# Designing an antibody Fv against an electron transfer flavoprotein domain

The target is an electron transfer flavoprotein alpha subunit C-terminal domain-containing protein.

Target sequence: MVERRDKAGDEVNLEEAEMLICVGRGVQNKEDLAMIEELAELLTAEIGCTKTPASDWEWFSEERMVGLSGKKCKPSLYVSIGISGQIQHTVGVLDSKIIVTINTDENALMFNITDYGIVGDYAAVVPKLNEKLKSL

Starting Fv, numbered sequentially along each chain: VH: QVQLQQPGAELVKPGASVKLSCKASGYTFTVYTMHWVKQRPGRGLEWIGRINPLFGLTAYNEKFKSKATLTVDKPSSTAYMALSSLTSADSAVYYCARIRYSLFDASTYWGQGTTLTVSS VL: QAVVTQESALTTSPGETVTLTCRSSTGAVTTSNYANWVQEKPDHLFTGLIGGTSNRVPGVPARFSGSLIGDKAALTITGGQTEDEAIYFCALIGANYAVFGGGTKLTVL

Predicted complex (target, then binder):
């Protein structure tokens, strides 16, 4: 019965994260991770990714990969950035309480499971979101 | 100039509680997570936990979860750590630190630490 | 639980290059561990040196550099100076954790 909420403060544990931001192949400029890291700091979120940033680009270790062959997460808030929403990823976040998606493609499959969608360029959206959060 | 100001010392008796302070200045307090770290001679640095001042969200090292409680007072830009049921094992220097979880922002700032002595 | 291991002590001389290492018991250290390096000098004076594996804190001398070497994070001091005598801690960082190493005492003779 006891579920481990233990976020044991000694290693990353995406499966127990309350706040999660994931980055997909739509984020093709590594320097843009800086604005996403700022959002993560403001939300106290762990950062994960889809397969491409982990396996192909090696921006992240595979312990941060979320999806069918990666971590299965059920955060209270999940923010998807530049993720198409293929089943290989979405099976890892279907149990999230609130799913927010930022994607340029209004037809991205990710919007089908999204509670709050923003169709737009993350490089314009994320900085504005960060400024709004800083002003709270 | 970012500064984290901590009292230099606290002397308390076993079984009591104490509330340690860390006053931040030189930056917008609510934007950055505040961390707390314990140092004992020969035992290195132990991470206690962190608090997000904007929303009050906390995370703790499991070892300290029943020992420490982190809070903030936004108007005074002050972070607090309460330690309960003190024993001699709690005697240590305690730091607040602003540490970045970032590939690109290397900034890190430390308080000078509060030496806590638990003595009967 | 994770254990972060550093050399307990190293000795170098002015002008020499020395490398300090930081290993995790849970696996290889990667950029996803956001390794940080912090210098401690007498009277509990902590100064951040490196964050995010390789990014130097503004104002830190260029002789300090961070990298990954094999499975470890590394702090390299190129052309060490007498004022570099200190204790150096590494930390592996995430949004909800930090794990510090035991520290390396660097002596500069």
């Amino acid at each position: 019965m006891v579920e481990r909420r233990d976020k044991a403060g000694d290693e990353v544990n995406l499966e127990e994260a309350e706040m999660l931001i994931c980055v997909g192949r739509g984020v093709q400029n590594k320097e843009d991770l800086a604005m996403i890291e700022e959002l993560a700091e403001l939300l106290t979120a762990e950062i994960g990714c889809t397969k491409t940033p982990a396996s192909d680009w090696e921006w992240f270790s595979e312990e941060r990969m979320v999806g069918l062959s990666g971590k299965k997460c059920k955060p209270s808030l999940y923010v998807s950035i530049g993720i198409s929403g293929q089943i290989q990823h979405t099976v890892g976040v279907l149990d999230s309480k609130i799913i927010v998606t930022i994607n340029t493609d209004e037809n991205a499959l990710m919007f089908n499971i999204t509670d709050y969608g923003i169709v737009g360029d993350y490089a314009a959206v994320v900085p504005k979101l960060n400024e709004k959060l800083k002003s709270l | 100039q970012v500064q984290l100001q901590q009292p230099g010392a606290e002397l308390v008796k076993p079984g009591a509680s104490v509330k340690l302070s860390c006053k931040a200045s030189g930056y917008t307090f609510t934007v950055y997570t505040m961390h707390w770290v314990k140092q004992r001679p020969g035992r290195g640095l132990e991470w206690i936990g962190r608090i997000n001042p904007l929303f009050g969200l906390t995370a703790y090292n499991e070892k300290f979860k029943s020992k420490a409680t982190l809070t903030v007072d936004k108007p005074s830009s002050t972070a607090y750590m309460a330690l309960s049921s003190l024993t001699s094992a709690d005697s240590a220097v305690y730091y607040c630190a602003r540490i970045r979880y970032s590939l690109f922002d290397a900034s890190t700032y430390w308080g000078q630490g509060t030496t806590l002595t638990v003595s009967s | 639980q994770a254990v972060v291991t550093q050399e307990s002590a190293l000795t170098t001389s002015p002008g020499e290059t020395v490398t300090l290492t930081c290993r995790s018991s849970t696996g290889a250290v990667t950029t996803s561990n956001y390794a940080n390096w912090v210098q401690e000098k007498p009277d509990h004076l902590f100064t951040g040196l490196i964050g995010g594996t390789s990014n130097r804190v503004p104002g830190v001398p260029a002789r300090f550099s961070g990298s990954l070497i094999g499975d470890k994070a590394a702090l390299t001091i190129t052309g060490g100076q007498t004022e570099d005598e200190a204790i150096y801690f590494c930390a592996l960082i995430g949004a909800n954790y930090a794990v510090f190493g035991g520290g390396t005492k660097l002596t500069v003779l």

All structures and effects on binding are computed estimates, untested by experiment.

## The first loops of VL and VH

Problem: VL S32 hydrogen-bonds to the backbone of target S61 and, through its own backbone, to target R64. Does VL S32I compromise predicted binding relative to the starting template?

Solution: Yes, severely, so the template stays. Isoleucine rests against target F60 and R64, both hydrogen bonds disappear and the pose shifts. Nonpolar contact seems a poor replacement for serine's hydroxyl.

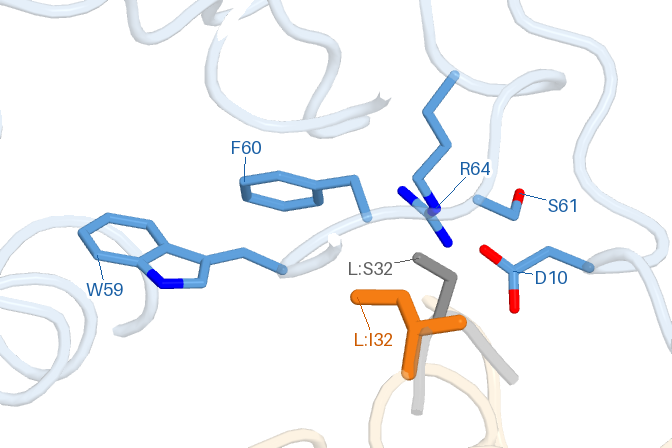
VL S32I near target F60, S61 and R64, with the old side chain gray, the new one orange and target residues blue. The close-ups each come from a single predicted structure, whose polar contacts are dashed; the text counts only contacts that most of the models share.

Problem: VH V31 lies against target K134, and VL N33 grazes target E63. How is predicted binding affected by VH V31S with VL N33R?

Solution: Positively, and both substitutions enter the template. VL R33 forms salt bridges with target D10 and E63 and contacts E11, while VH S31 makes only faint contact. A positive charge among acids plausibly explains the gain, though this round cannot separate the substitutions.

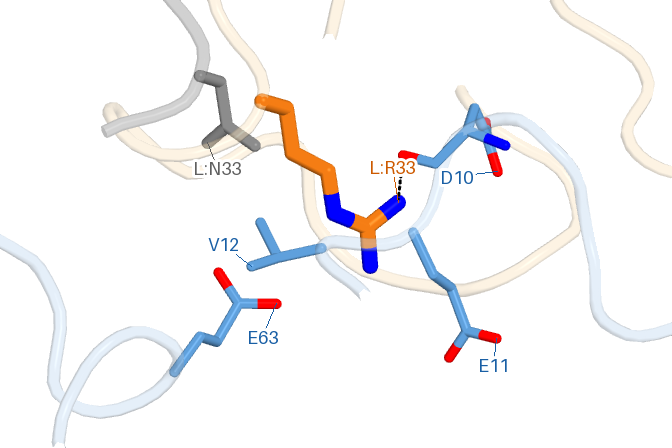
VL N33R near target D10, E11 and E63.

Problem: VH Y32 brushes target E41, and VL S32 hydrogen-bonds to target S61 and R64. Would VH Y32V with VL S32N be expected to bind any differently from the template?

Solution: Yes, more weakly, and neither is kept. Asparagine preserves the hydrogen bonds involving backbone atoms but lacks serine's side-chain-to-side-chain bonds. That may be the cost, although the VH substitution could contribute.

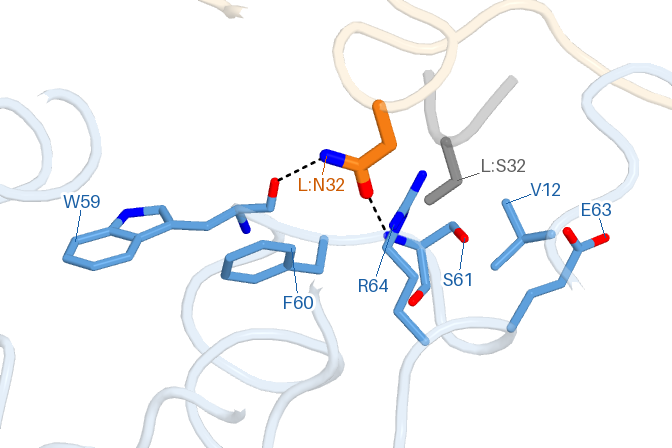
VL S32N near target F60, S61 and R64.

## The third loops and CDR-H2

Problem: VL V99 in CDR-L3 touches target D10. Does VL V99H compromise modeled binding?

Solution: No, it is a predicted improvement and joins the template. Histidine sits against target E11, and VL A2 and S24 also switch from target D10 to E11. A larger, polar side chain probably suits this acidic loop better.

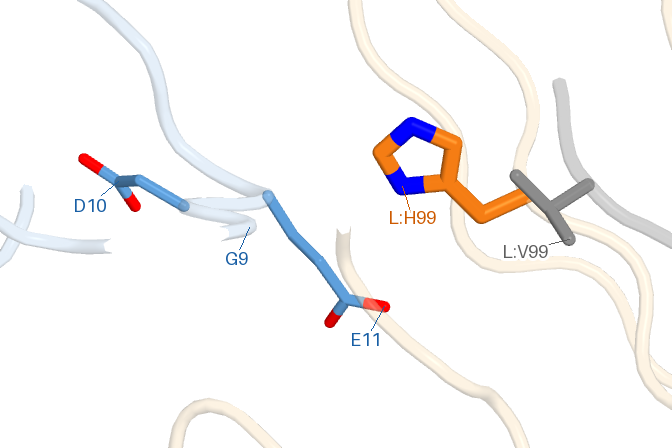
VL V99H near target G9, D10 and E11.

Problem: In CDR-H3, VH Y101 skims target E41, A45, E46 and I47, while VH S102 hydrogen-bonds to target E37. How is computed binding affected by VH Y101M with VH S102Y?

Solution: Negatively, so both are dropped. Methionine finds no lasting partner, and the new tyrosine lies against target E37, E41 and I47 without serine's hydrogen bond. Either change could be responsible.

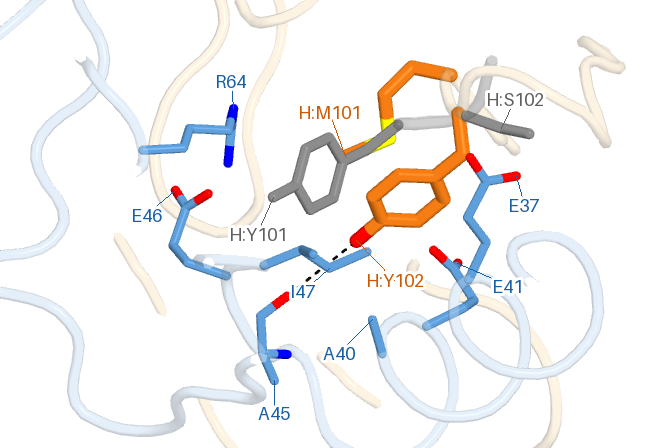
VH Y101M and S102Y near target E37, E41 and I47.

Problem: VH N52 in CDR-H2 hydrogen-bonds to target T44 and the backbone of target L42. Would VH N52Y change how the Fv is predicted to bind?

Solution: Yes, it is expected to bind far more weakly, and the template stands. The Fv cannot be placed reliably, so its contacts are unknown. A bulky ring likely cannot fit where the short amide makes two bonds.

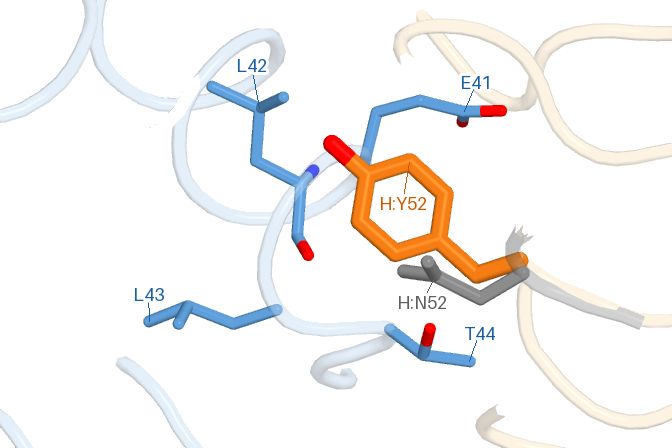
VH N52Y, overlaid on the template's pose, near target L42 and T44.

## Contacts with the target's glutamates

Problem: VL R33 forms salt bridges with target E11 and E63. Does VL R33Y compromise predicted binding?

Solution: Yes, greatly, so arginine stays. Tyrosine still touches target E11 but makes neither salt bridge. This lone substitution suggests that charge matters here beyond filling space.

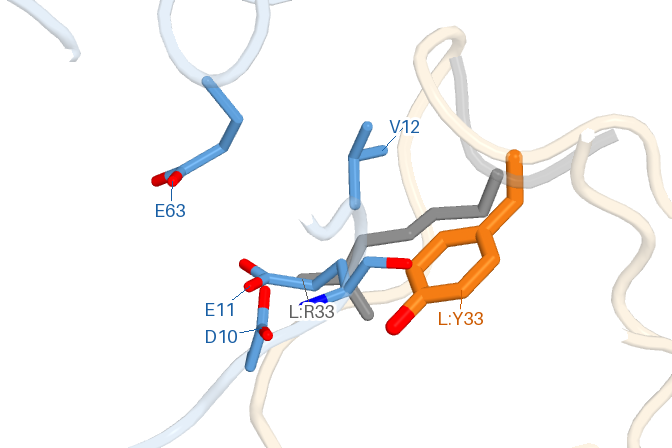
VL R33Y near target E11 and E63.

Problem: VH T33 hydrogen-bonds to target E41 through both backbone and side chain. How is modeled binding affected by VH T33A?

Solution: It isn't, really, and the template keeps threonine. Alanine retains the backbone bond, so the hydroxyl appears dispensable.

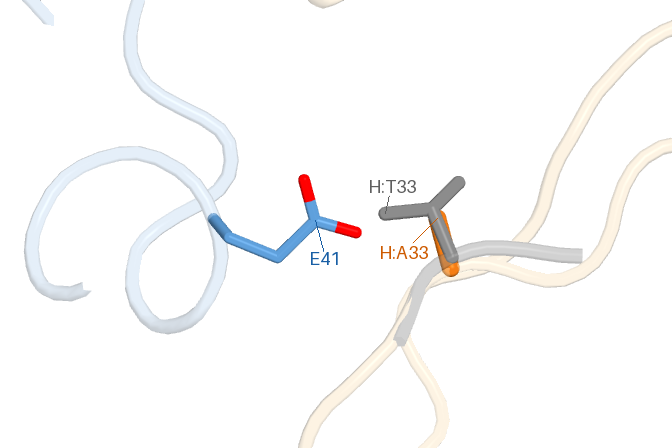
VH T33A beside target E41.

## The helical face and adjoining strand

Problem: VH F104 in CDR-H3 covers the helical target residues L33, A34 and E37. Would VH F104D be expected to bind differently from the template?

Solution: Yes, more weakly, and it is set aside. Aspartate ends up near target E38, the pose moves, and VH T33 and S102 lose their bonds to target E41 and E37. Charge repulsion and the missing ring probably both contribute.

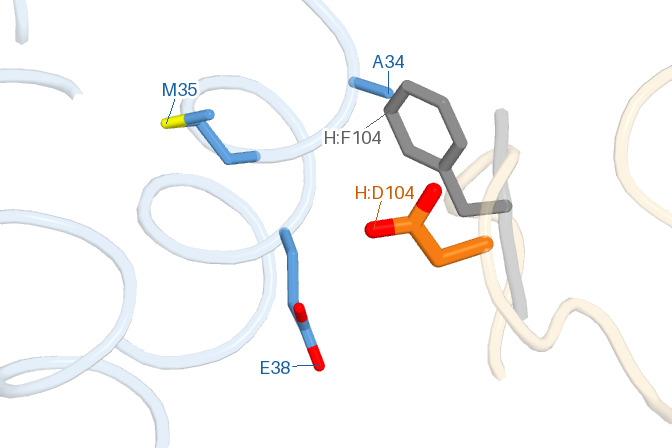
VH F104D near target A34, M35 and E38, with the template overlaid on the new pose.

Problem: The backbone of VH L103 bonds to target E37, while VL N96 lightly contacts target T44 and E46. Does VH L103R with VL N96Y compromise computed binding?

Solution: Yes, badly, and neither is retained. Arginine gains a salt bridge with target E37 but approaches the positive target K30. Tyrosine bonds to the backbones of target E18 and M19, while VL A95 loses its backbone bond to target E46. Repulsion or that lost bond may outweigh the added contacts.

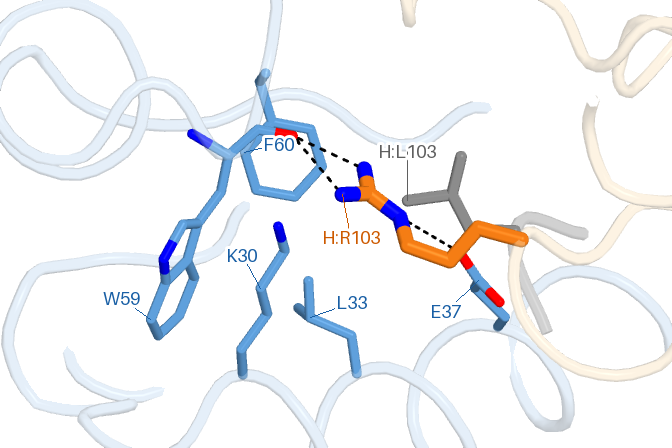
VH L103R near target K30, E37 and W59.

Problem: VH N52 bonds to target L42 and T44, and VH Y101 just reaches target E41 and A45 through I47. How is predicted binding affected by VH N52R with VH Y101L?

Solution: Very negatively, leaving the template unchanged. No dependable pose emerges. The echo of VH N52Y suggests that this position tolerates bulk poorly, though leucine's effect is not isolated.

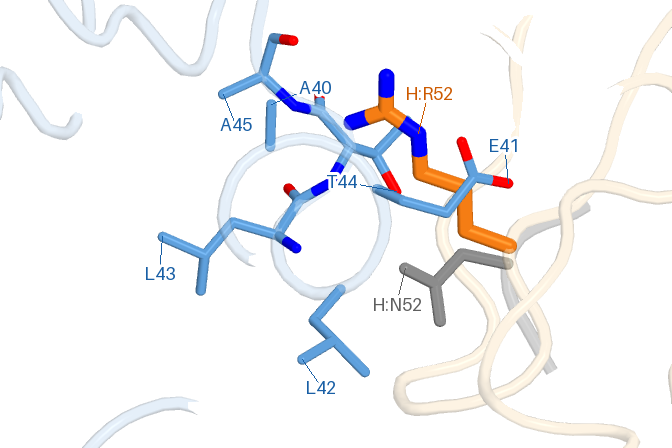
VH N52R, overlaid on the template's pose, near target L42 and T44.

Problem: VH F104 rests on target L33, A34 and E37. Would VH F104R leave the modeled Fv binding any differently?

Solution: Yes, far more weakly in the prediction, so phenylalanine remains. The placement is too uncertain to interpret. Since both charges fare poorly here, the patch probably favors a nonpolar side chain.

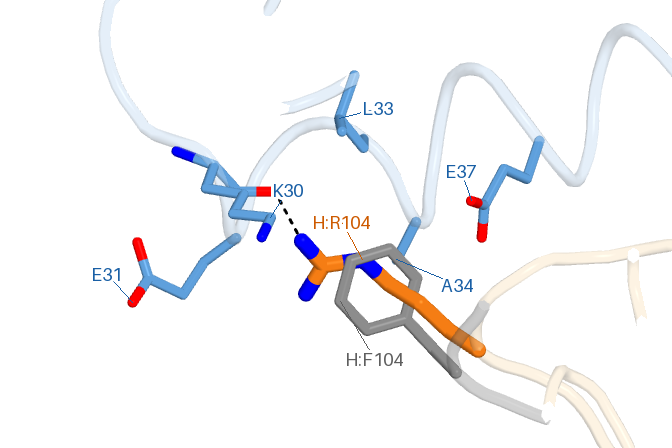
VH F104R near target K30, L33, A34 and E37.

Problem: VH Y101 has only glancing contact with target E41, A45, E46 and I47. Does VH Y101R compromise predicted binding?

Solution: No, it improves it, giving a new template. Arginine hydrogen-bonds to the backbone of target A45, and VH F104 gains contact with target E31. A long, flexible donor apparently reaches a carbonyl that tyrosine leaves unused, and its charge may suit the acidic surroundings.

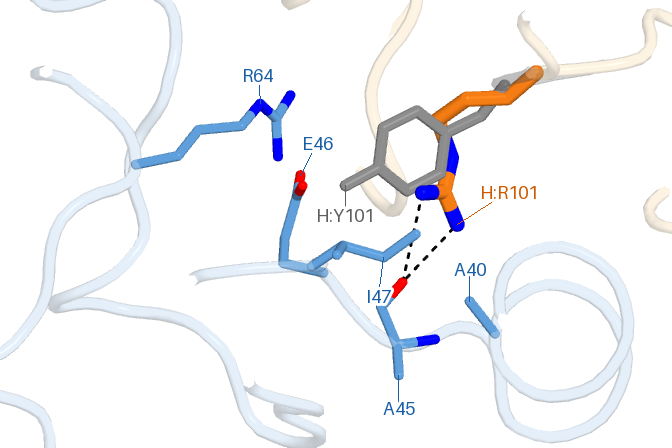
VH Y101R near target A45, E46 and I47.

## Around CDR-L1

Problem: VL Y34 grazes target E37, I47 and R64. How is computed binding affected by VL Y34R?

Solution: Very negatively, and it is discarded. Arginine forms a salt bridge with target E37, but hydrogen bonds from VH T33 to target E41 and from VH R100 to target E37 are lost. The new charge may disturb an existing network.

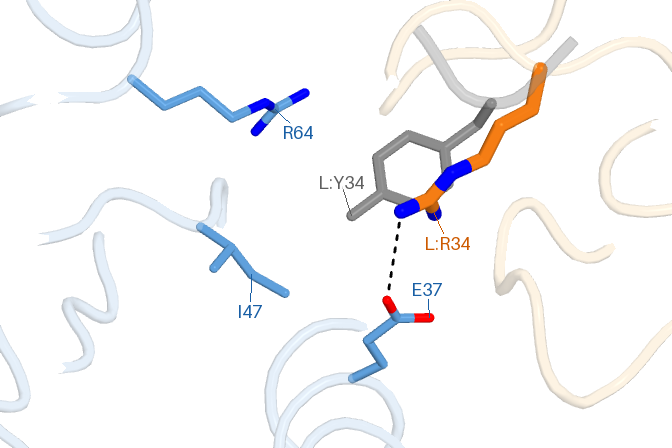
VL Y34R near target E37, I47 and R64.

Problem: VL T26 touches target G9. Would VL T26N be expected to bind differently from the template?

Solution: No, essentially no differently, and threonine stays. Asparagine contacts target E11 instead, apparently an even trade along this loop.

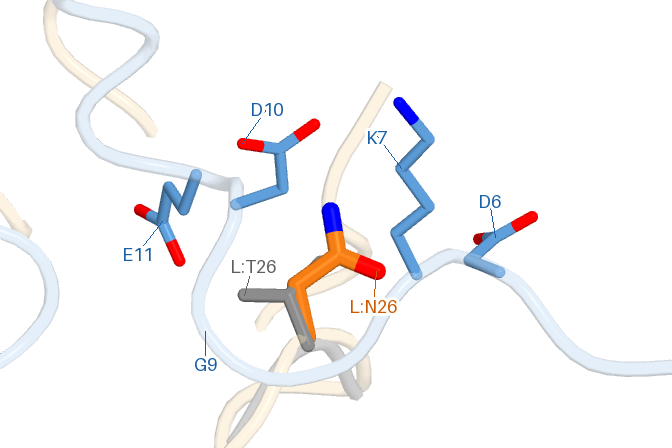
VL T26N near target G9, D10 and E11.

Problem: VH T33 bonds twice to target E41, and VL R33 pairs with target E11 and E63. Does VH T33N with VL R33N compromise modeled binding?

Solution: Yes, heavily, so neither is adopted. VH N33 scarcely reaches target E41, and VL N33 has no stable contact. Losing the salt bridges probably hurts, as with VL R33Y, but so might losing the backbone bond that VH T33A preserves.

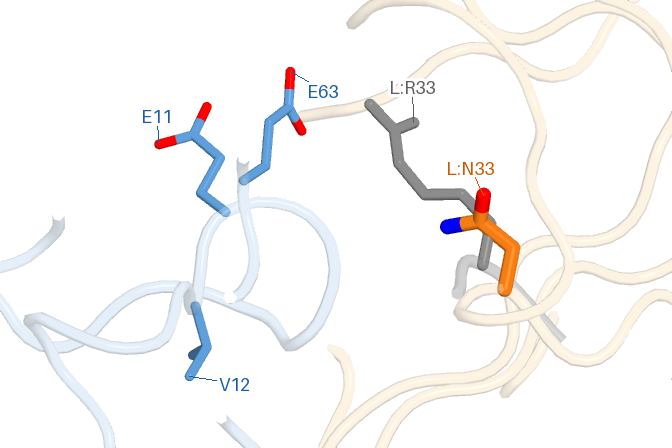
VL R33N near target E11, V12 and E63.

## The whole interface

The best design carries VH V31S and Y101R with VL N33R and V99H. It has a confidently modeled interface and is predicted to bind far better than the starting Fv.

Final sequence: VH: QVQLQQPGAELVKPGASVKLSCKASGYTFTSYTMHWVKQRPGRGLEWIGRINPLFGLTAYNEKFKSKATLTVDKPSSTAYMALSSLTSADSAVYYCARIRRSLFDASTYWGQGTTLTVSS VL: QAVVTQESALTTSPGETVTLTCRSSTGAVTTSRYANWVQEKPDHLFTGLIGGTSNRVPGVPARFSGSLIGDKAALTITGGQTEDEAIYFCALIGANYAHFGGGTKLTVL

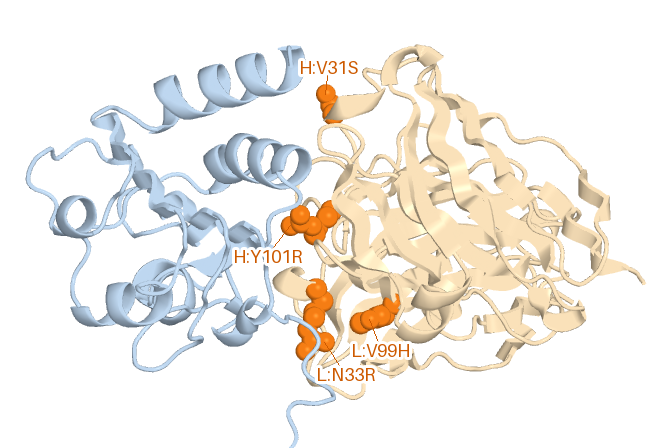
The final complex, with the target pale blue, the binder pale orange and side chains that differ from the start as orange spheres.

On VH, the predictions favor a compact amide at position 52 for target L42 and T44, an arginine at 101 for the backbone of target A45, and a nonpolar ring at 104 over target L33 and A34. Target E41 is held by VH R100 and T33, where alanine also serves, and target E37 by VH S102 and the backbone of VH L103.

On VL, they favor a positive side chain at position 33 between target E11 and E63, a small hydroxyl at 32 for target S61 and R64, and histidine over valine at 99 beside target E11.

They disfavor bulk at VH 52, either charge at VH 104, a branched hydrophobe at VL 32, a neutral residue at VL 33 and arginine at VL 34. Although the site is acidic, a new salt bridge does not ensure better predicted binding, particularly when existing hydrogen bonds are lost along the way.